# Reading a minibinder's interface with an HNH nuclease protein

The starting design is a 74-residue minibinder that rests its second and third helices against an HNH nuclease domain-containing protein from Mycoplasmatota, possibly a single domain of it.

Target sequence: MDVYKVWELARKCYCSEDNCLNNHRLCAICNGKLLKAAHQSEQPNSTYAWNIDHKIPKSRGGTNQINNLQITHIECNSKKGG

Starting binder: GPPSSSISSAALEAFTELVNRVLEERPGATPEEVDDIGEEEISRLVGEDDFEAYYELMMAFISIVEAAFAAARR

Computed backbone of the complex, before any changes:
Amino acid sequence: MDVYKVWELARKCYCSEDNCLNNHRLCAICNGKLLKAAHQSEQPNSTYAWNIDHKIPKSRGGTNQINNLQITHIECNSKKGG
Amino acid sequence: GPPSSSISSAALEAFTELVNRVLEERPGATPEEVDDIGEEEISRLVGEDDFEAYYELMMAFISIVEAAFAAARR
């Protein structure tokens, strides 16, 4: 799975910084900024770190297909469970 | 033939019309609101099993939304 396909579908930031539309996205849980370079595999300790998340959790019948995937902060994803 | 990345002009026209119509009816609509409308429409168009088509249509729709919001900012 190319996680950057899911990144491209995420909500855009629309701030005034140069190259914002490429480098920024918003977390699906908290709507806070994510940085493209801060994927969990590259910068797992960044406050802007992100990974793939399921829109509908597998425990509720969600699939691993791209229309059920989103991106979230690593910390937001952890807190979603409880 | 087998297209590598083709989106029909009819689909692009329909997306453009949808975005323009939403913004005319709701001038204060956020990109998130427009994206949600587009995602539901695209899901209906391609069904649940054609994920490559879903991805390509969503990318095209998002680009149209981006252009519309850039234009509206002026």
């Amino acid at each position: 799975m190319d996680v950057y396909k899911v990144w491209e579908l995420a909500r855009k930031c629309y701030c005034s910084e140069d190259n914002c539309l490429n480098n920024h996205r918003l977390c699906a849980i908290c709507n806070g900024k994510l940085l493209k370079a801060a994927h969990q595999s590259e910068q797992p300790n960044s406050t802007y770190a992100w990974n793939i998340d399921h829109k509908i959790p597998k425990s509720r019948g969600g699939t691993n297909q791209i229309n059920n995937l989103q991106i979230t902060h690593i910390e937001c994803n952890s807190k979603k469970g409880g | 033939g087998p297209p590598s990345s083709s989106i029909s002009s009819a689909a692009l026209e329909a997306f453009t019309e949808l975005v323009n119509r939403v913004l005319e009816e709701r001038p204060g609509a956020t990109p998130e609101e427009v994206d949600d409308i587009g995602e539901e429409e695209i899901s209906r168009l391609v069904g649940e099993d054609d994920f490559e088509a879903y991805y390509e249509l969503m990318m095209a729709f998002i680009s149209i939304v981006e252009a519309a919001f850039a234009a509206a900012r002026r």

On helix 3, binder Tyr55, Met58, Met59 and Ile62 gather around target Leu9, while Phe51 and Tyr54 lean on the target loop holding Ile66 and Asn67. Helix 2 reaches target Arg11, Tyr14 and Lys55.

Every structure and outcome here comes from computation, with no affinity measured. Each candidate is compared with its parent, the best design so far.

## 1. Tyr55→Met

Binder Tyr55 lies against target Lys5 and Leu9 and hydrogen-bonds to Glu8, so what does Tyr55→Met do? It scores below the parent and is dropped. No reliable binding pose emerges, perhaps because a flexible chain cannot replace the broad ring.

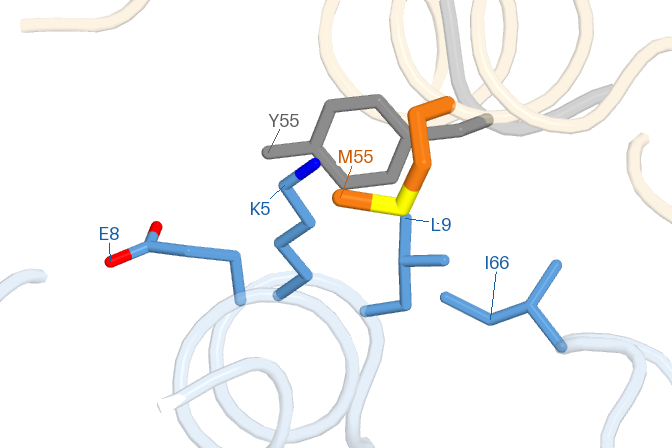
Tyr55→Met, with the old side chain gray, the new one orange, and target Lys5, Glu8, Leu9 and Ile66 blue. The close-ups each come from a single predicted structure, whose polar contacts are dashed; some don't hold up in repeat predictions, and the text doesn't count them.

## 2. Pro31→Lys, Glu39→Asp, Tyr55→Asn

Binder Pro31 touches target Tyr14, Glu39 pairs with target Lys55, and Tyr55 covers target Leu9. What follows from Pro31→Lys, Glu39→Asp and Tyr55→Asn together? Predicted affinity is lower, and the parent stays. The binder's placement is uncertain; losing the ring may contribute, but no single mutation can be blamed.

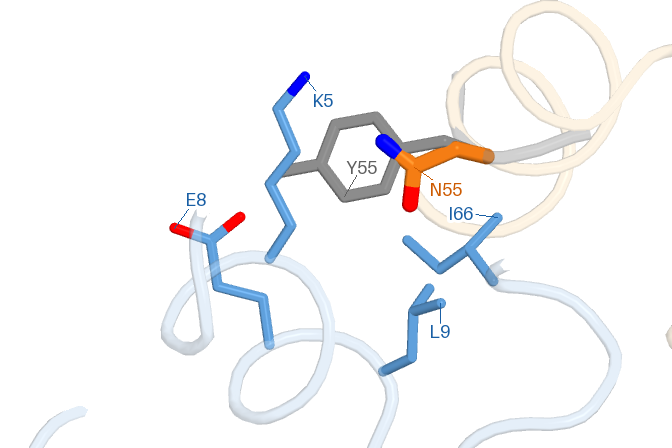
Tyr55→Asn, laid onto the parent's pose beside target Lys5, Glu8, Leu9 and Ile66.

## 3. Tyr54→Phe

Binder Tyr54 rests on target Ile66 and Asn67. What happens when Tyr54→Phe removes its hydroxyl? The mutation is expected to hurt, so tyrosine remains. With no dependable pose, the contacts cannot explain why.

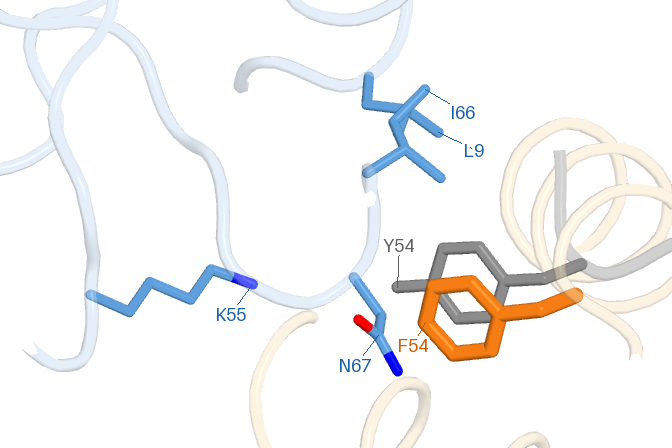
Tyr54→Phe among target Leu9, Lys55, Ile66 and Asn67.

## 4. Glu32→Lys, Glu39→Leu, Met59→Gln

Binder Glu32 meets target Arg11, Glu39 pairs with target Lys55, and Met59 touches target Glu8 and Leu9. How do Glu32→Lys, Glu39→Leu and Met59→Gln fare? The candidate scores below the parent and is discarded. Its pose is unresolved, though lysine near target Arg11 and a polar amide beside Leu9 are both plausible costs.

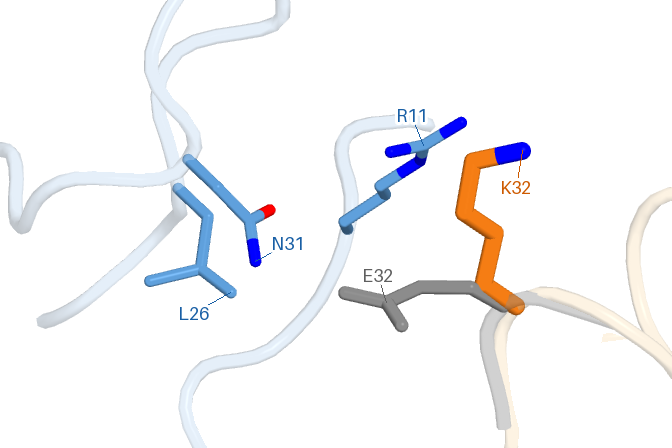
Glu32→Lys, laid onto the parent's pose near target Arg11, Leu26 and Asn31.

## 5. Phe51→Asn

Binder Phe51 lies across target Gln65, Ile66 and Asn67. What comes of trading its ring for a small amide, Phe51→Asn? Predicted affinity is higher, and this becomes the parent.

Asn51 still touches target Gln65 and Ile66, and hydrogen-bonds to Gln65 and the Ile66 backbone. Loops often leave backbone groups free for such bonds, which probably outweigh the lost contact between binder Met58 and target Leu9.

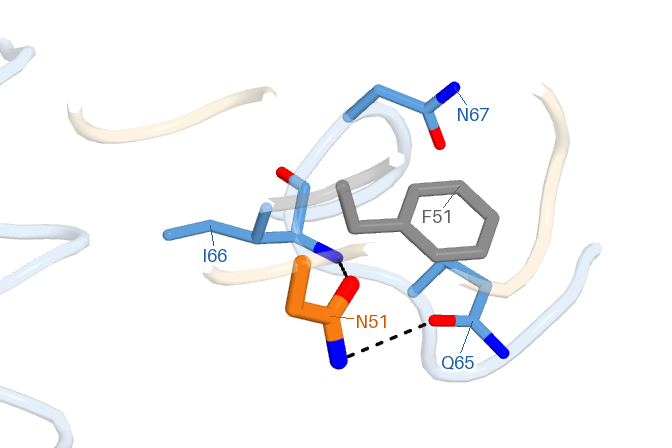
Phe51→Asn beside target Gln65, Ile66 and Asn67.

## 6. Glu32→Asn

Binder Glu32 leans on target Arg11. How does the shorter, neutral side chain of Glu32→Asn compare? It scores above the parent and is carried forward.

Asn32 keeps that contact and adds a hydrogen bond to the backbone of target Lys12, while binder Met58 regains target Leu9. The new bond likely compensates for a salt bridge lost between binder Glu66 and target Lys12.

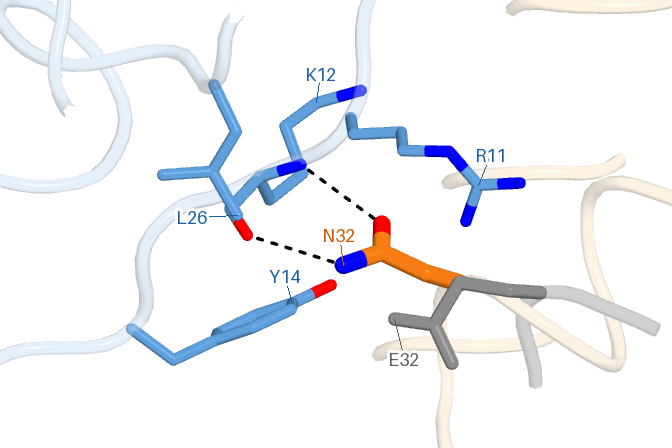
Glu32→Asn with target Arg11, Lys12, Tyr14 and Leu26.

## 7. Asn32→Glu, Asn51→Glu, Tyr54→Phe

Both new asparagines bond to the target's backbone, and binder Tyr54 touches target Leu9, Ile66 and Asn67. Where do Asn32→Glu, Asn51→Glu and Tyr54→Phe lead? Predicted affinity is far lower, so the parent stands.

Glu32 loses the bond to target Lys12. Glu51 keeps its backbone bond but loses the one to target Gln65, and Phe54 touches only target Asn67. The losses probably add up, although their shares are unknown.

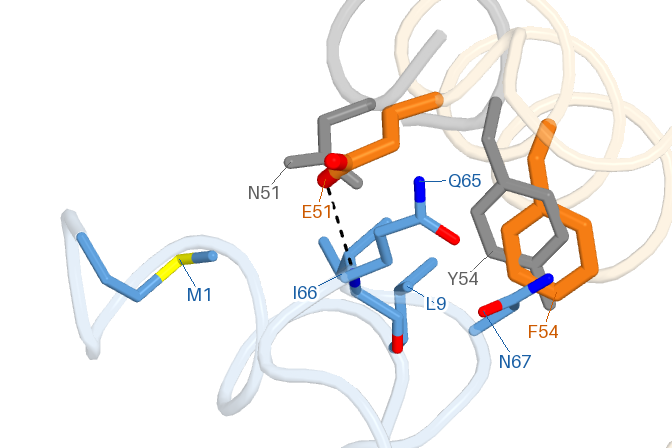
Asn51→Glu and Tyr54→Phe near target Met1, Leu9, Gln65, Ile66 and Asn67.

## 8. Glu52→Tyr

Binder Glu52 forms a salt bridge with target Lys5. What does an aromatic ring, Glu52→Tyr, do here? It is expected to hurt and is not kept. Tyr52 finds no lasting partner, and binder Tyr54 slips off target Leu9, suggesting that the charge pair helps seat helix 3.

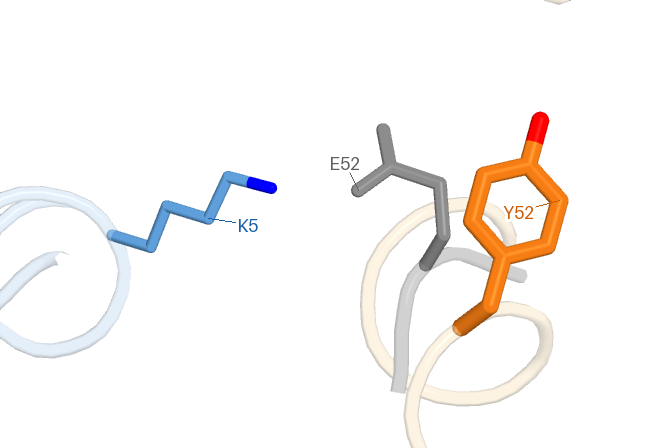
Glu52→Tyr beside target Lys5.

## 9. Glu39→Arg, Glu41→Val, Glu48→Asp

Binder Glu39 pairs with target Lys55, Glu41 has no stable target contact, and Glu48 grazes target Gln65. What results from Glu39→Arg, Glu41→Val and Glu48→Asp? Together they are expected to help, and all three are kept.

Arg39 hydrogen-bonds to the backbone of target Leu9, despite approaching the positive Arg11. Asp48, in a binder loop, bonds to target Asn67, while Val41 stays off the interface. Either bond could offset the lost salt bridge, as could binder Glu66 pairing again with target Lys12.

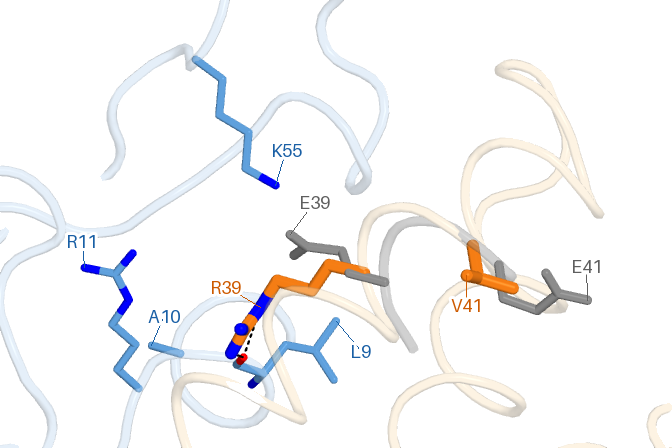
Glu39→Arg and Glu41→Val with target Leu9, Ala10, Arg11 and Lys55.

## 10. Ile7→Val

Binder Ile7 sits in a loop without a regular target partner. Does Ile7→Val matter? Predicted affinity is about the same, and isoleucine stays. Valine makes no lasting contact either, which probably explains the tie.

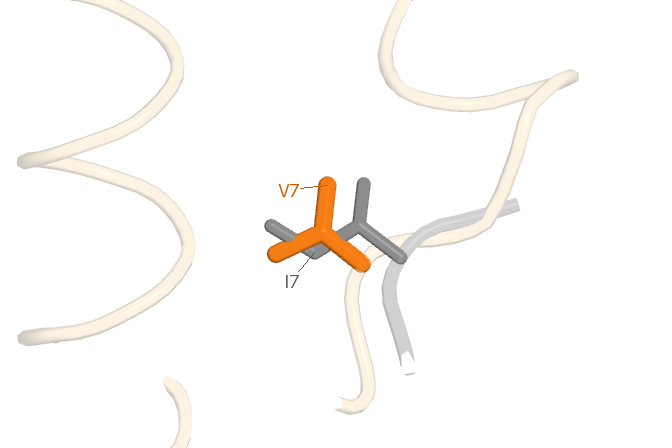
Ile7→Val, with no target residue near enough to draw.

## 11. Met58→Leu

Binder Met58 presses on target Leu9. What does a branched side chain, Met58→Leu, change? The candidate scores about level with the parent, which is retained. Leu58 touches the same leucine and binder Met59 picks up target Glu8, so either hydrophobic residue seems to serve.

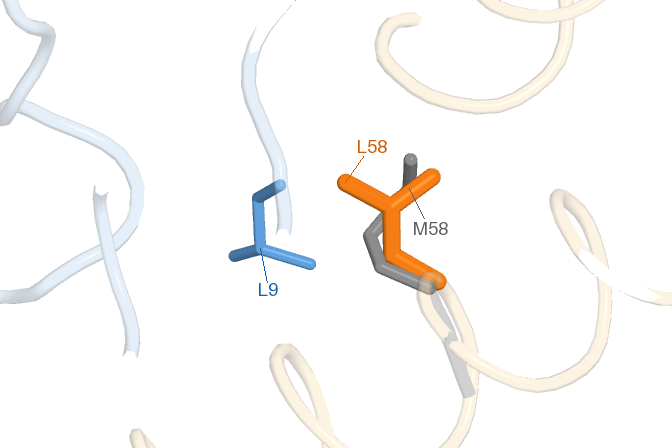
Met58→Leu against target Leu9.

## 12. Tyr54→Phe

In this parent, binder Tyr54 contacts target Leu9, Ile66 and Asn67. How does Tyr54→Phe fare here? Predicted affinity hardly moves, and the parent stays. Phe54 holds the same contacts, while binder Arg39 now lies near target Lys55 instead of Arg11. Given candidate 3, the cost of removing the hydroxyl apparently depends on the surrounding interface.

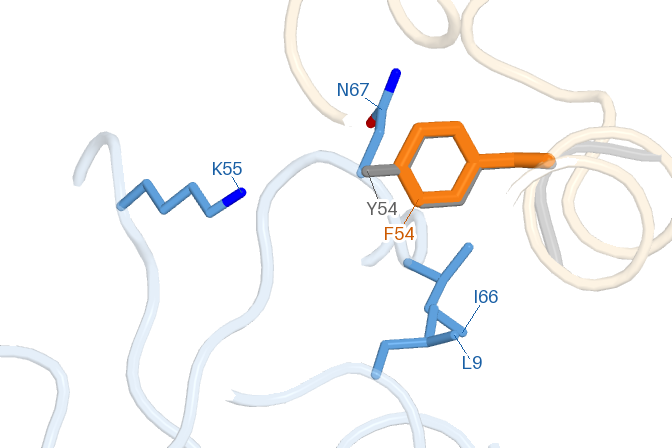
Tyr54→Phe with target Leu9, Lys55, Ile66 and Asn67.

## 13. Arg39→Ala

Binder Arg39 bonds to the backbone of target Leu9, close to Arg11. What if Arg39→Ala trims it to a methyl group? The two designs score about alike, and arginine remains.

Ala39 makes no lasting target contact, and binder Glu66 loses its bridge to target Lys12. Relief from charge repulsion may balance these losses. Arginine's own bond therefore seems unlikely to explain candidate 9 by itself.

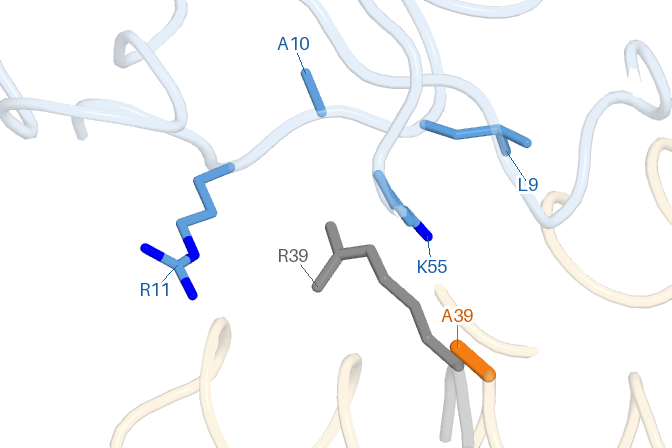
Arg39→Ala near target Leu9, Ala10, Arg11 and Lys55.

## 14. Glu33→Asp, Ser43→Gly, Ile62→Met

Binder Glu33 has no stable target partner, Ser43 hydrogen-bonds to target Asn67, and Ile62 touches target Leu9. What do Glu33→Asp, Ser43→Gly and Ile62→Met bring? This candidate scores above the parent and replaces it.

Asp33 stays off the interface, Gly43 only brushes target Asn67, and Met62 keeps target Leu9. The gain may be indirect: binder Asp35 now pairs with target Lys12, while binder Glu66 leaves that lysine to lie against target Tyr14 and hydrogen-bond to it. Which mutation is responsible is unresolved.

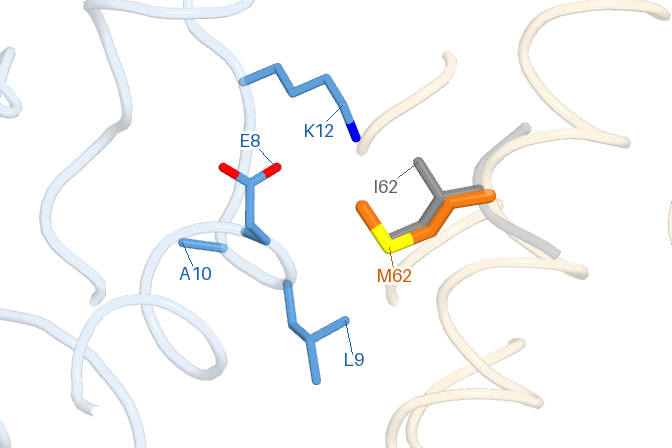
Ile62→Met beside target Glu8, Leu9, Ala10 and Lys12.

## 15. Asn32→Glu, Asp48→Glu, Asn51→Phe

Binder Asn32 and Asn51 bond to the target's backbone, while Asp48 now skims target Gln65 and Asn67. What is the effect of Asn32→Glu, Asp48→Glu and Asn51→Phe? The combination scores far below the parent and is set aside.

Glu32 moves to target Tyr14, Glu48 rests on target Asn67, and Phe51 meets target Met1, Lys5 and Ile66. This packing apparently cannot replace the asparagines' hydrogen bonds, and binder Asp35 also loses its salt bridge.

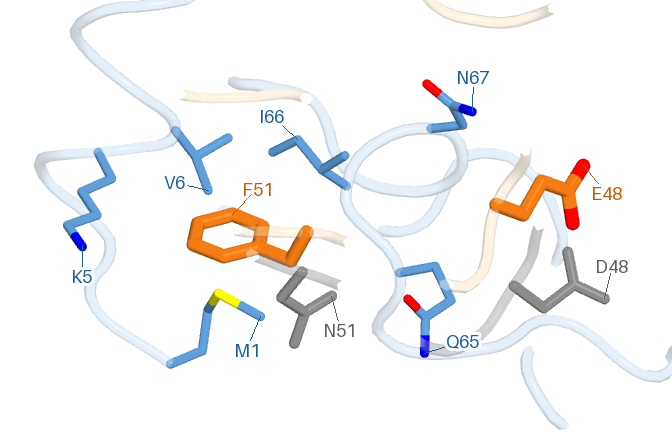
Asn51→Phe and Asp48→Glu with target Met1, Lys5, Val6, Gln65, Ile66 and Asn67.

## 16. Asp36→Asn, Glu52→Asp, Glu66→Asn

Binder Asp36 and Glu52 pair with target Arg11 and Lys5 respectively, and binder Glu66 bonds to target Tyr14. How do Asp36→Asn, Glu52→Asp and Glu66→Asn play out? They are expected to hurt considerably, and none is kept.

Asp52 preserves its bridge, but Asn36 bonds to the backbone of target Ala28, and Asn66 to target Arg11 and Tyr14. Binder Asn32 switches its bonding to target Cys27 and Asn31, and binder Asp35 loses target Lys12. Removing the charges may let helix 2 slide out of position.

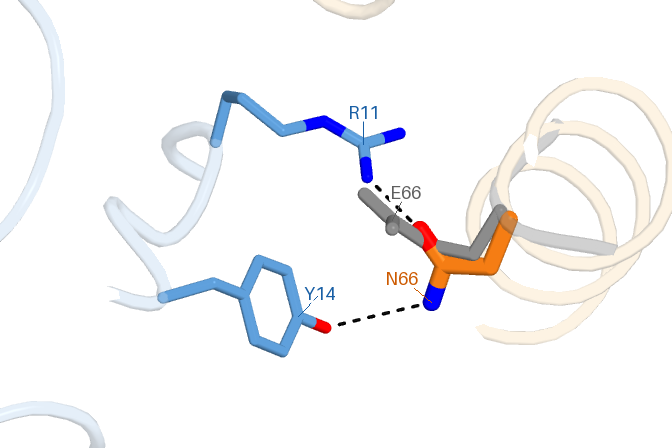
Glu66→Asn near target Arg11 and Tyr14, with the parent laid onto the new pose.

## 17. Tyr54→Phe

Binder Tyr54 still sits against target Leu9, Ile66 and Asn67. What does Tyr54→Phe do to the current parent? Predicted affinity is essentially unchanged, so tyrosine is retained. Phenylalanine reaches the same residues, suggesting that the ring does the work in this setting.

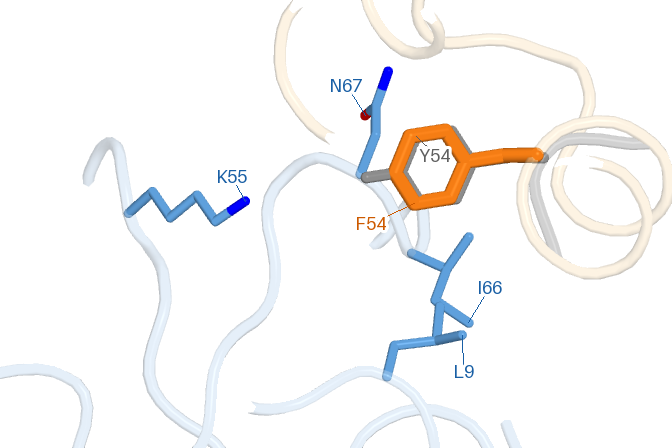
Tyr54→Phe alongside target Leu9, Lys55, Ile66 and Asn67.

## 18. Asp36→Ser, Tyr55→Leu, Glu66→Gln

Binder Asp36 pairs with target Arg11, Tyr55 spans target Lys5, Leu9 and Ile66, and binder Glu66 holds target Tyr14. What about Asp36→Ser, Tyr55→Leu and Glu66→Gln? Predicted affinity is lower, leaving the parent in place.

Ser36 merely grazes target Arg11, Leu55 no longer reaches target Ile66, and Gln66 only brushes target Lys12, Tyr14 and Leu21. Any of these diminished contacts could contribute.

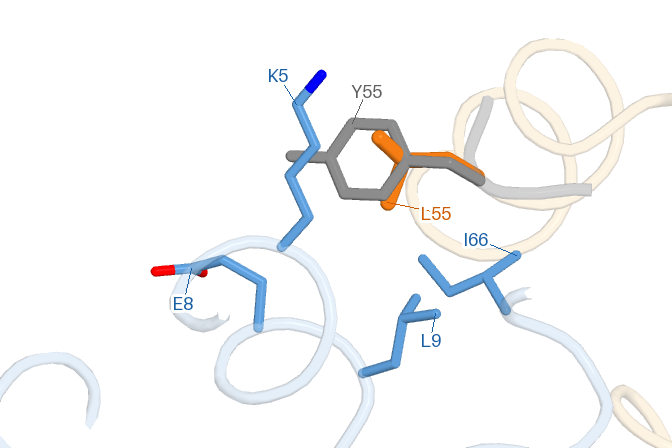
Tyr55→Leu among target Lys5, Glu8, Leu9 and Ile66.

## 19. Asp35→Tyr, Arg39→Ile, Asp49→Arg

Binder Asp35 pairs with target Lys12, Arg39 bonds to the backbone of target Leu9, and Asp49 skims target Gln65. Where do Asp35→Tyr, Arg39→Ile and Asp49→Arg leave the design? It scores far below the parent and is dropped.

Tyr35 scarcely reaches target Ala10 and Arg11, Ile39 grazes target Lys55, and Arg49 finds no regular partner. Since position 39 tolerated alanine earlier, the lost Asp35 salt bridge is a reasonable suspect, though it is not tested alone.

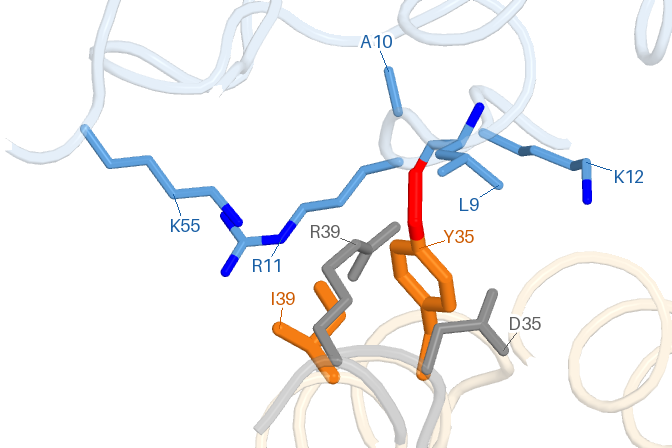
Asp35→Tyr and Arg39→Ile with target Leu9, Ala10, Arg11, Lys12 and Lys55.

## What does this target want from a binder?

The best design is candidate 14, which scores far above the start and has a confidently predicted interface. It carries Glu32→Asn, Glu33→Asp, Glu39→Arg, Glu41→Val, Ser43→Gly, Glu48→Asp, Phe51→Asn and Ile62→Met.

Final binder: GPPSSSISSAALEAFTELVNRVLEERPGATPNDVDDIGREVIGRLVGDDDNEAYYELMMAFMSIVEAAFAAARR

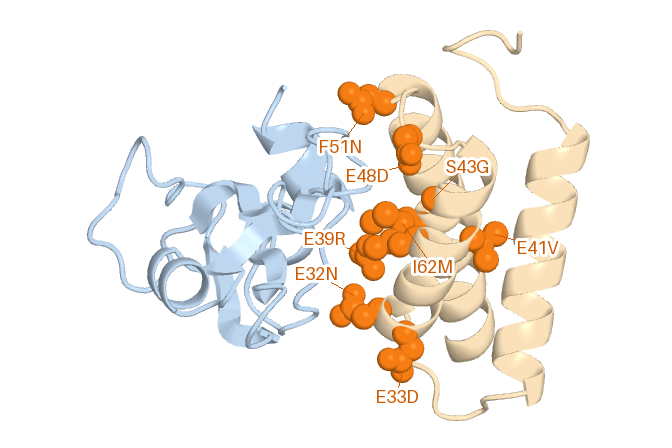
The final complex, with the target pale blue, the binder pale orange, and side chains that differ from the start as orange spheres.

The predictions favor a hydrophobic patch around target Leu9, built from binder Tyr54, Tyr55, Met58, Met59 and Met62. Leucine is tolerated at 58, and phenylalanine at 54 in the later parents, but every candidate replacing Tyr55 scores below its parent.

Around that patch, they favor asparagine at binder positions 32 and 51, where short amides reach the backbone of target loops; each is expected to help on its own. They also favor acids at binder positions 35, 36, 52 and 66, facing target Lys12, Arg11, Lys5 and Tyr14 respectively, although only position 52 is tested alone. Binder position 39 accepts arginine or alanine.

For higher predicted affinity, avoid giving up the Tyr55 ring, neutralizing those acids, or exchanging the two asparagines for the larger side chains tried here.